# Antibody Fv design against a PqqD family protein from Thermaceae

Target: MYRAAKGLIETDLGEEMVLLNPLNSQMYSLNRTGRIVWQNLADPRRAEQELTRSYGLAPGQAEADIQRVLEQLLSRNLIEDV

Starting Fv, numbered sequentially along each chain: VH: EVQLQESGPGLVKPSETLSLTCTVSGDLRGLYFWNWIRQPPGRALEWMGYIRTSGITSYSLSLRSRITISRDTSKNQYSLRLSSVTAADTAMYYCALQRFVARAPDYWGQGTTVTVSS VL: DIVLTQSPSSLSASVGDRVTITCRASESLFSNNLNYLHWFQQKPGKAPKLLIYLASRLQSGVPSRFSGSGSGTDFTLTISSLQPEDFATYYCQQSVSGTITFGQGTKLEIK

This is the structural model for those sequences.
Amino acid sequence: MYRAAKGLIETDLGEEMVLLNPLNSQMYSLNRTGRIVWQNLADPRRAEQELTRSYGLAPGQAEADIQRVLEQLLSRNLIEDV
Amino acid sequence: EVQLQESGPGLVKPSETLSLTCTVSGDLRGLYFWNWIRQPPGRALEWMGYIRTSGITSYSLSLRSRITISRDTSKNQYSLRLSSVTAADTAMYYCALQRFVARAPDYWGQGTTVTVSS
Amino acid sequence: DIVLTQSPSSLSASVGDRVTITCRASESLFSNNLNYLHWFQQKPGKAPKLLIYLASRLQSGVPSRFSGSGSGTDFTLTISSLQPEDFATYYCQQSVSGTITFGQGTKLEIK
Repeated sequence: MYRAAKGLIETDLGEEMVLLNPLNSQMYSLNRTGRIVWQNLADPRRAEQELTRSYGLAPGQAEADIQRVLEQLLSRNLIEDV
Repeated sequence: EVQLQESGPGLVKPSETLSLTCTVSGDLRGLYFWNWIRQPPGRALEWMGYIRTSGITSYSLSLRSRITISRDTSKNQYSLRLSSVTAADTAMYYCALQRFVARAPDYWGQGTTVTVSS
Repeated sequence: DIVLTQSPSSLSASVGDRVTITCRASESLFSNNLNYLHWFQQKPGKAPKLLIYLASRLQSGVPSRFSGSGSGTDFTLTISSLQPEDFATYYCQQSVSGTITFGQGTKLEIK
């Protein structure tokens, strides 16, 4: 289970979104896939279902895409693994 | 909470197939790798393999020719088959759910002992 | 397979001691800006319990006296003030690629 780090400013651009950490002024862009994963941090199975439906991805491909996004977010301390 | 329970025969004859099932109960959320890990008496933990929700498997090199892990998509169960067993396969067998991103086994069953003997 | 070598294989310590256990990997465990090295505690007859994941991140519910450090091939588990319940066997485990390996274990006994 994942949770957004505290204090991030989120700007939803529709297809994409931007995360701003005001403590260090760093900005991180999320494309459509990244936005879908971000919106489903509490249960990544919902992100897998949406990616599979919306893009016609095979389940293994959706899993790999979600894993890559979550690894990037975790390594940048943008999410917590709770 | 999420609980794992191993089940299957505790005694298997040499050259036969060891077969175990892991039943997962509770409110499991997220994506996981579904693992089998064993521990011979008095020895270190040995990873055997996993299956992903997608059905993709990965097996340890030493067991790859003898192991099959499968998941029942209609149930919260997955299984281990290990063929051509010898006394060296006597161990405590654990099922475990590995976190999708951190890749750390977080939920563990209590384990089941399997003895390979005539 | 990536070999994990723990040191020491066993040690005796007293309650209140600072304890350090090391894990050395035969190949780097660093990928995607993460170190895929985890630490487990196992008591006799029980399943392993996750203590530290991704080298330094404390698992929820684990006391703060446990800490992890290191990167690449060299990692350390530290218990800052040993408690009676900490006498157990400790394992490191890597998951940097599609296969998993465990260290041989470190048995921590009461002195």

All structures and binding changes here are computed predictions, and none has been confirmed by measurement.

## CDR-H3 and the target's helical face

Consider H:R103K, L:L34P and L:R57T together (H: and L: mark the binder's heavy and light chains; target residues have no prefix). H:Arg103 forms a salt bridge with Glu71, L:Leu34 rests against Glu71 and Ser75, and L:Arg57 lies on Leu74 and hydrogen-bonds to its backbone. Relative to the parent sequence, here the starting Fv, predicted affinity is sharply lowered. The mutant cannot be placed reliably. Disturbing three neighboring contacts may be too much, but no single mutation can be blamed.

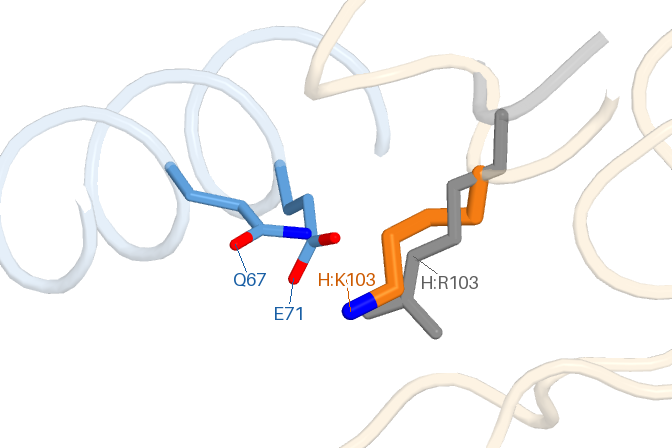
H:R103K near Gln67 and Glu71, with the old side chain gray, the new one orange and target residues blue. Throughout, dashed lines are the polar contacts of just the one model drawn; some don't hold up in repeat predictions, and the text doesn't count them.

H:F100M replaces a ring that lies against Glu63 and Gln67, at a position whose backbone bonds to Gln67. This mutant is predicted to bind more strongly and becomes the parent sequence. Methionine keeps those contacts and adds Ile66, while H:Arg29 gains Arg45. A flexible hydrophobic chain probably fits this surface more closely than a rigid ring.

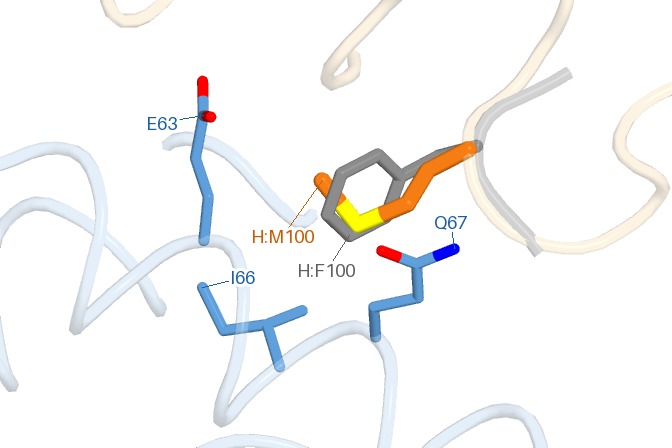
H:F100M with Glu63, Ile66 and Gln67.

H:Val101 touches Tyr2, Leu70, Glu71 and Leu74. Under H:V101G, modelled binding is better, and the mutation is kept. Glycine gives up that packing but makes a backbone hydrogen bond to Gln67. The backbones of H:Met100 and H:Thr53 gain bonds to Tyr2 and Glu63, respectively, although some contacts go, including the H:Arg52 bond to Gln67. Removing the side chain may let the loop settle where its backbone can bond.

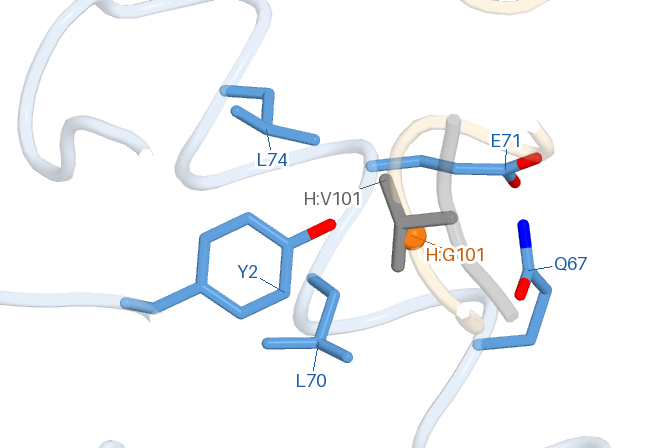
H:V101G with Tyr2, Gln67, Leu70, Glu71 and Leu74.

## Near Met1 and Tyr2

H:Arg29, in CDR-H1, leans on Met1 and Asp43. Carrying H:R29K, the binder forms a predicted interaction that roughly matches that of the parent sequence, so arginine stays. Lysine retains only Asp43, suggesting that the Met1 contact contributes little.

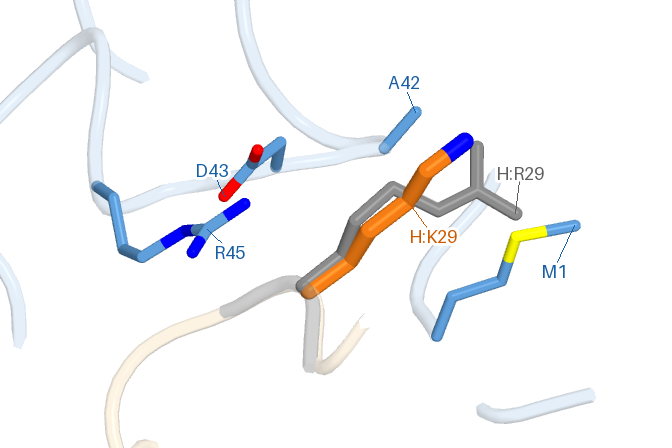
H:R29K with Met1, Ala42, Asp43 and Arg45.

H:G101S adds a small polar side chain where glycine offers just its backbone bond to Gln67. The mutant is predicted to bind less avidly than the parent sequence. Serine bonds to Tyr2 and touches Leu70, but H:Met100 and H:Ala102 both lose their backbone bonds to Tyr2, with H:Met100 turning to Gln67 instead. Even a small side chain seems to shift the loop.

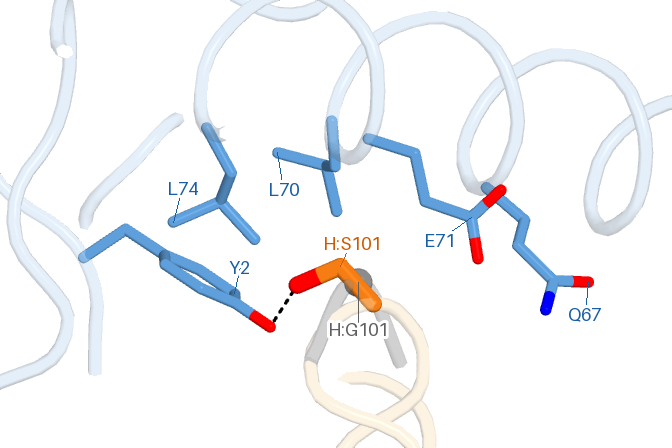
H:G101S with Tyr2, Gln67, Leu70, Glu71 and Leu74.

## Around Glu63 and Glu71

Consider H:T53N, L:Y36F and L:I100V. H:Thr53 bonds to Glu63 through its backbone, L:Tyr36 both touches and hydrogen-bonds to Glu71, and L:Ile100 has no lasting target contact. Predicted affinity is raised, and all three enter the parent sequence. H:Asn53 preserves the backbone bond, L:Phe36 still touches Glu71 without the hydroxyl, and L:Val100 remains out of contact. The tyrosine's hydrogen bond appears dispensable, but the contacts do not explain the gain or single out its source.

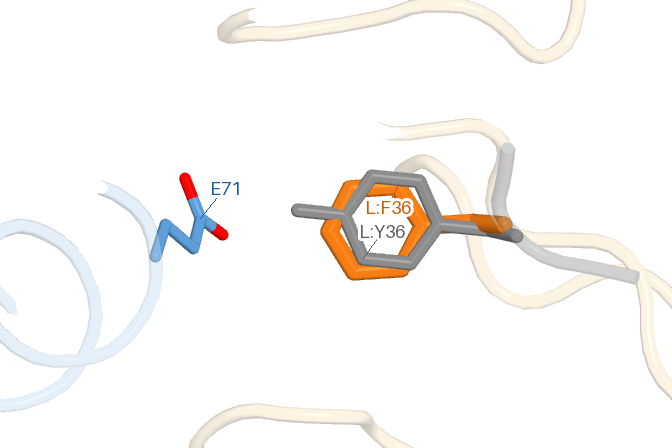
L:Y36F beside Glu71.

L:S31E changes a CDR-L1 serine that makes no consistent contact with the target. This mutant is expected to bind about as strongly as the parent sequence and is not retained. The glutamate brings a like charge near Glu71, perhaps with enough solvent around it to soften the repulsion.

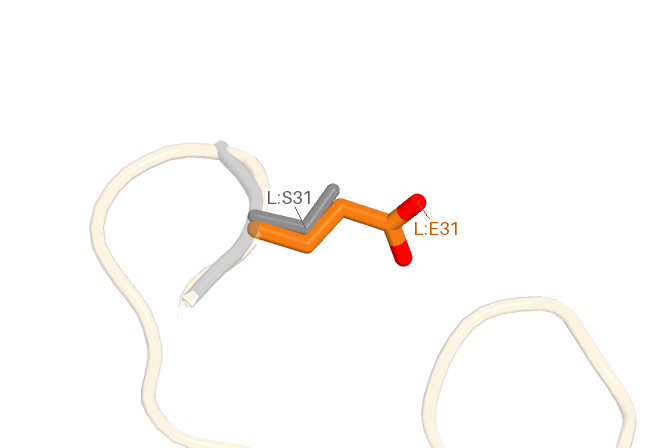
L:S31E, with no target residue close enough to be drawn.

H:L31Q, H:M100S and H:R103E come together. H:Leu31 nestles among Pro44, Arg45, Glu48 and Ile66; H:Met100 touches Glu63 and bonds to Tyr2 through its backbone; H:Arg103 lies along Gln67 and pairs with Glu71. Under these mutations, predicted binding is far worse. No dependable pose emerges. Two hydrophobic side chains turn polar and a salt bridge gives way to like charges, so any or all could be responsible.

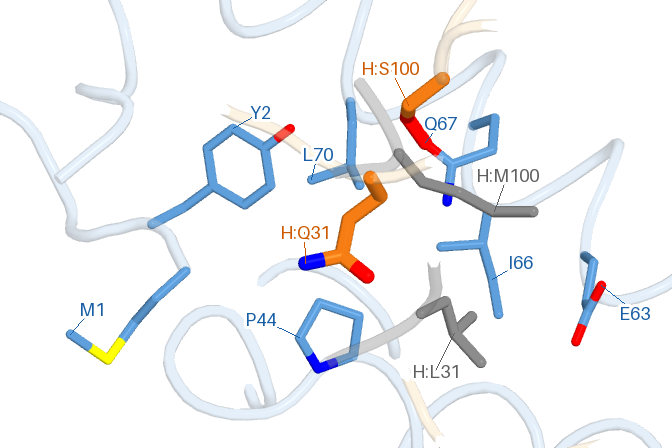
H:M100S and H:L31Q with Met1, Tyr2, Pro44, Glu63, Ile66, Gln67 and Leu70.

## Heavy-chain residues facing Gln67

H:G101I puts a branched hydrophobic side chain on the residue whose backbone bonds to Gln67. Carrying it, the binder forms a much weaker modelled interaction than the parent sequence does. Isoleucine reaches Tyr2, Leu70 and Leu74 and makes its own backbone bond to Tyr2, but H:Arg99, H:Met100 and H:Ala102 all lose their hold on that tyrosine. Glycine is predicted to outperform valine, serine and isoleucine, which suggests that the loop's fit matters more than covering these leucines.

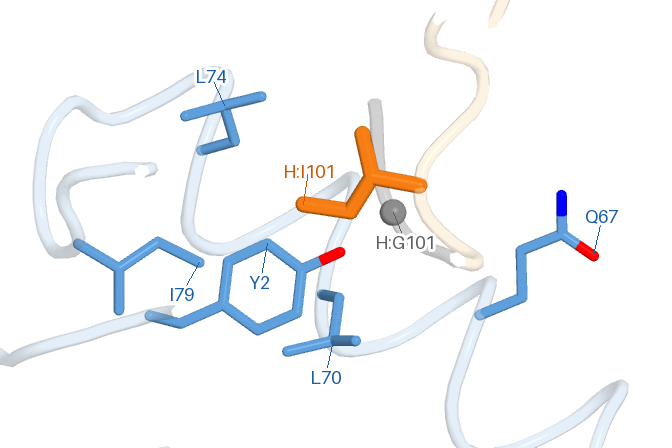
H:G101I with Tyr2, Gln67, Leu70, Leu74 and Ile79.

H:Phe33, in CDR-H1, only grazes Gln67. The H:F33T mutant is expected to bind far less avidly than the parent sequence. It adopts a different pose, with the threonine just brushing Asp81. So slight an original contact hardly explains the loss; the ring may instead support the binder's own loops.

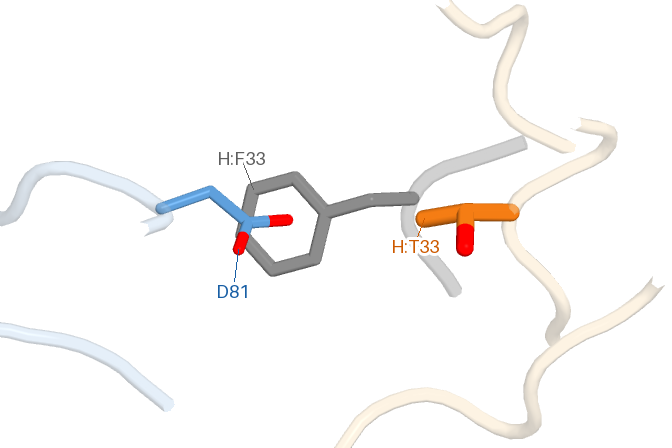
H:F33T near Asp81, with the old binder laid onto the new pose.

Consider H:F33L, which keeps a hydrophobic residue at this glancing contact with Gln67. Predicted affinity is greatly lowered, and no convincing pose is found. Taken with the threonine result, this suggests that the ring's size or flat shape is needed, beyond hydrophobicity alone.

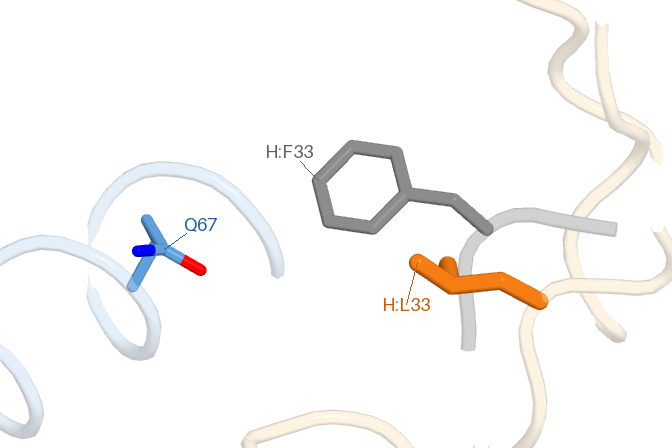
H:F33L near Gln67, with the mutant laid onto the parent sequence's pose.

## CDR-H2 at Pro59 and Glu63

H:S54Q lengthens a residue that sits against Pro59 and Glu63 and bonds to Glu63 through both backbone and side chain. This mutant is computed to bind more weakly than the parent sequence. Glutamine keeps the backbone bond, touches Gly60 and hydrogen-bonds to Glu48, but loses Pro59 and the side-chain bond to Glu63. A short hydroxyl probably suits this spot better than a long, mobile amide.

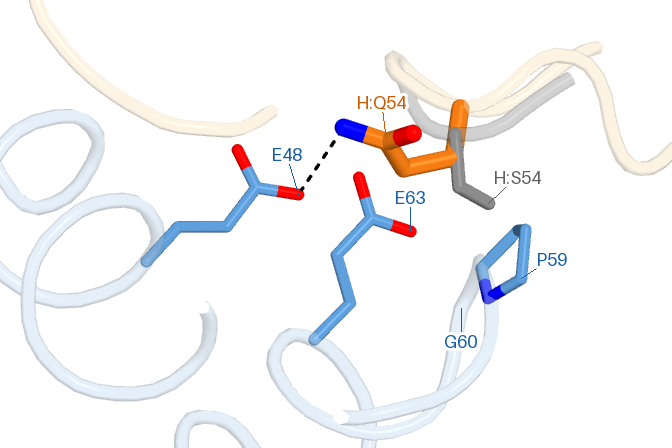
H:S54Q with Glu48, Pro59, Gly60 and Glu63.

## The strands at Tyr2 and Asp81

H:Arg99 lies against Tyr2 and forms a salt bridge with Asp81. Under H:R99K, predicted binding is essentially unaffected, and arginine stays. Lysine reproduces both contacts, so either long, positive side chain appears to serve.

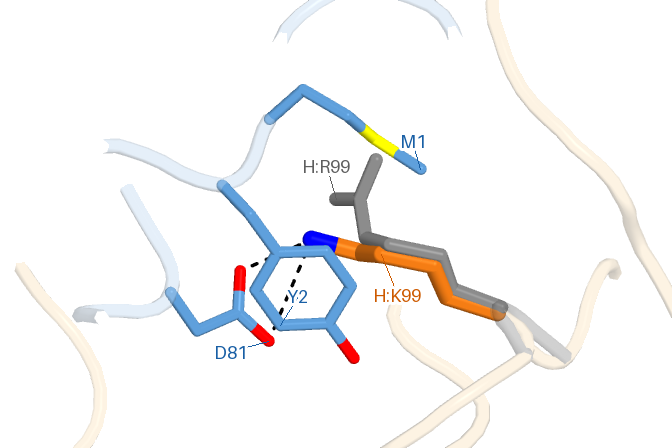
H:R99K with Met1, Tyr2 and Asp81.

L:Tyr53, a framework residue, rests against Asp81. Carrying L:Y53R, the binder forms a modelled interaction about equal to that of the parent sequence, which keeps its tyrosine. Arginine adds a salt bridge to Asp81, while H:Leu28 loses its backbone bond to Arg45. These may offset each other, or Asp81 may gain little from a second positive partner.

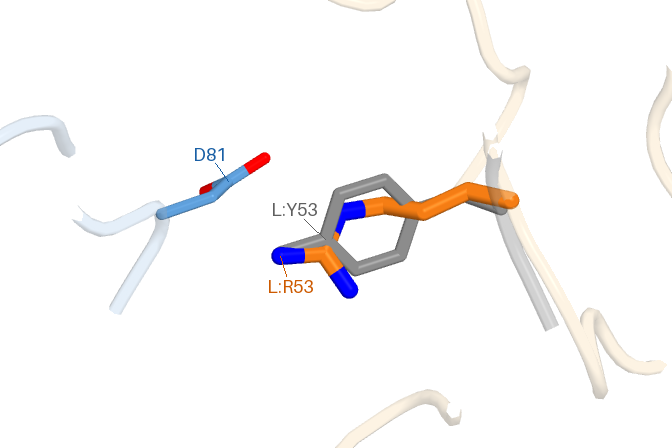
L:Y53R beside Asp81.

H:R99F places an uncharged ring where arginine touches Tyr2 and pairs with Asp81. The mutant is predicted to bind much less avidly than the parent sequence, and its placement is uncertain. Since lysine is tolerated, the probable cause is loss of the positive charge, though the ring's shape may also interfere.

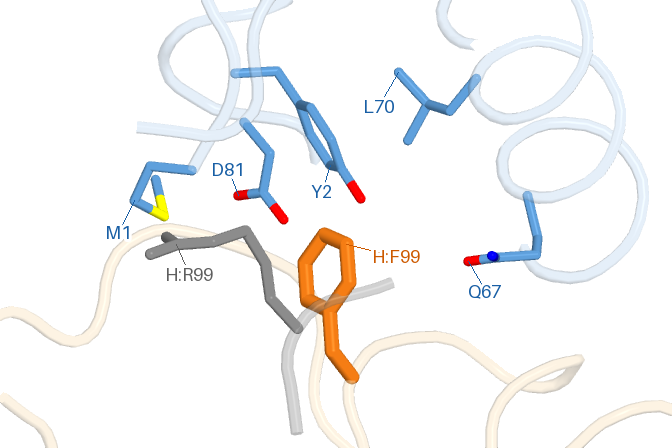
H:R99F with Met1, Tyr2, Gln67, Leu70 and Asp81.

## CDR-H1 at Pro44 and Arg45

Consider H:L31V, which shortens the leucine lying among Pro44, Arg45, Glu48 and Ile66. Relative to the parent sequence, predicted affinity is lowered. Valine keeps Pro44 and Arg45 and picks up Glu63, but no longer reaches Glu48 or Ile66. It probably fills this site less completely.

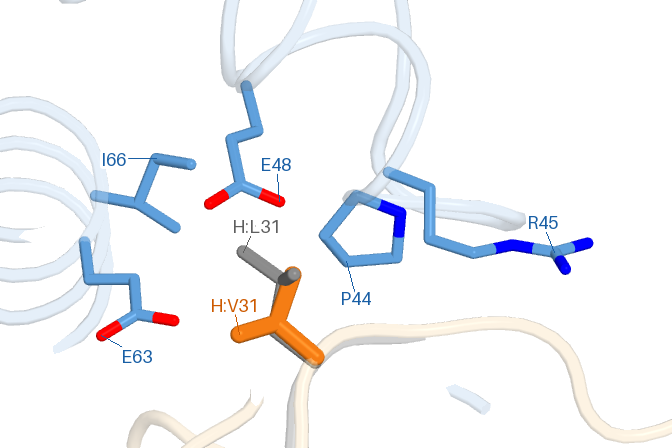
H:L31V with Pro44, Arg45, Glu48, Glu63 and Ile66.

## The resulting design

The best design carries H:T53N, H:F100M, H:V101G, L:Y36F and L:I100V. Its interface is modelled with confidence, and it is predicted to bind far better than the starting Fv.

Final sequence: VH: EVQLQESGPGLVKPSETLSLTCTVSGDLRGLYFWNWIRQPPGRALEWMGYIRNSGITSYSLSLRSRITISRDTSKNQYSLRLSSVTAADTAMYYCALQRMGARAPDYWGQGTTVTVSS VL: DIVLTQSPSSLSASVGDRVTITCRASESLFSNNLNFLHWFQQKPGKAPKLLIYLASRLQSGVPSRFSGSGSGTDFTLTISSLQPEDFATYYCQQSVSGTVTFGQGTKLEIK

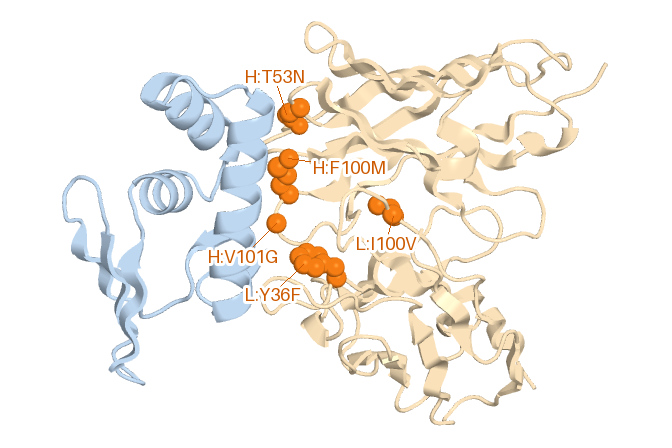
The whole final complex, with the target pale blue, the binder pale orange and side chains that differ from the start as orange spheres.

## What this target wants from a binder

The predictions favor a CDR-H3 that bonds to Tyr2 and Gln67 through its backbone, with methionine over phenylalanine at H:100 and glycine at H:101. They favor arginine or lysine at H:99 for Asp81, leucine at H:31 to reach from Pro44 to Ile66, a short serine at H:54 for Glu63, and phenylalanine at H:33 despite its minimal contact.

H:Arg103, L:Leu34 and L:Arg57 hold the stretch from Glu71 to Ser75 and are sensible to keep, although they are changed only in combinations. H:29, L:31 and L:53 tolerate the substitutions tried, without predicted gain.

The predictions argue against adding a side chain at H:101, removing the ring at H:33, putting an uncharged ring at H:99, shortening H:31 or lengthening H:54. New contacts on this target do not reliably help, especially when they cost the backbone hydrogen bonds of neighboring residues.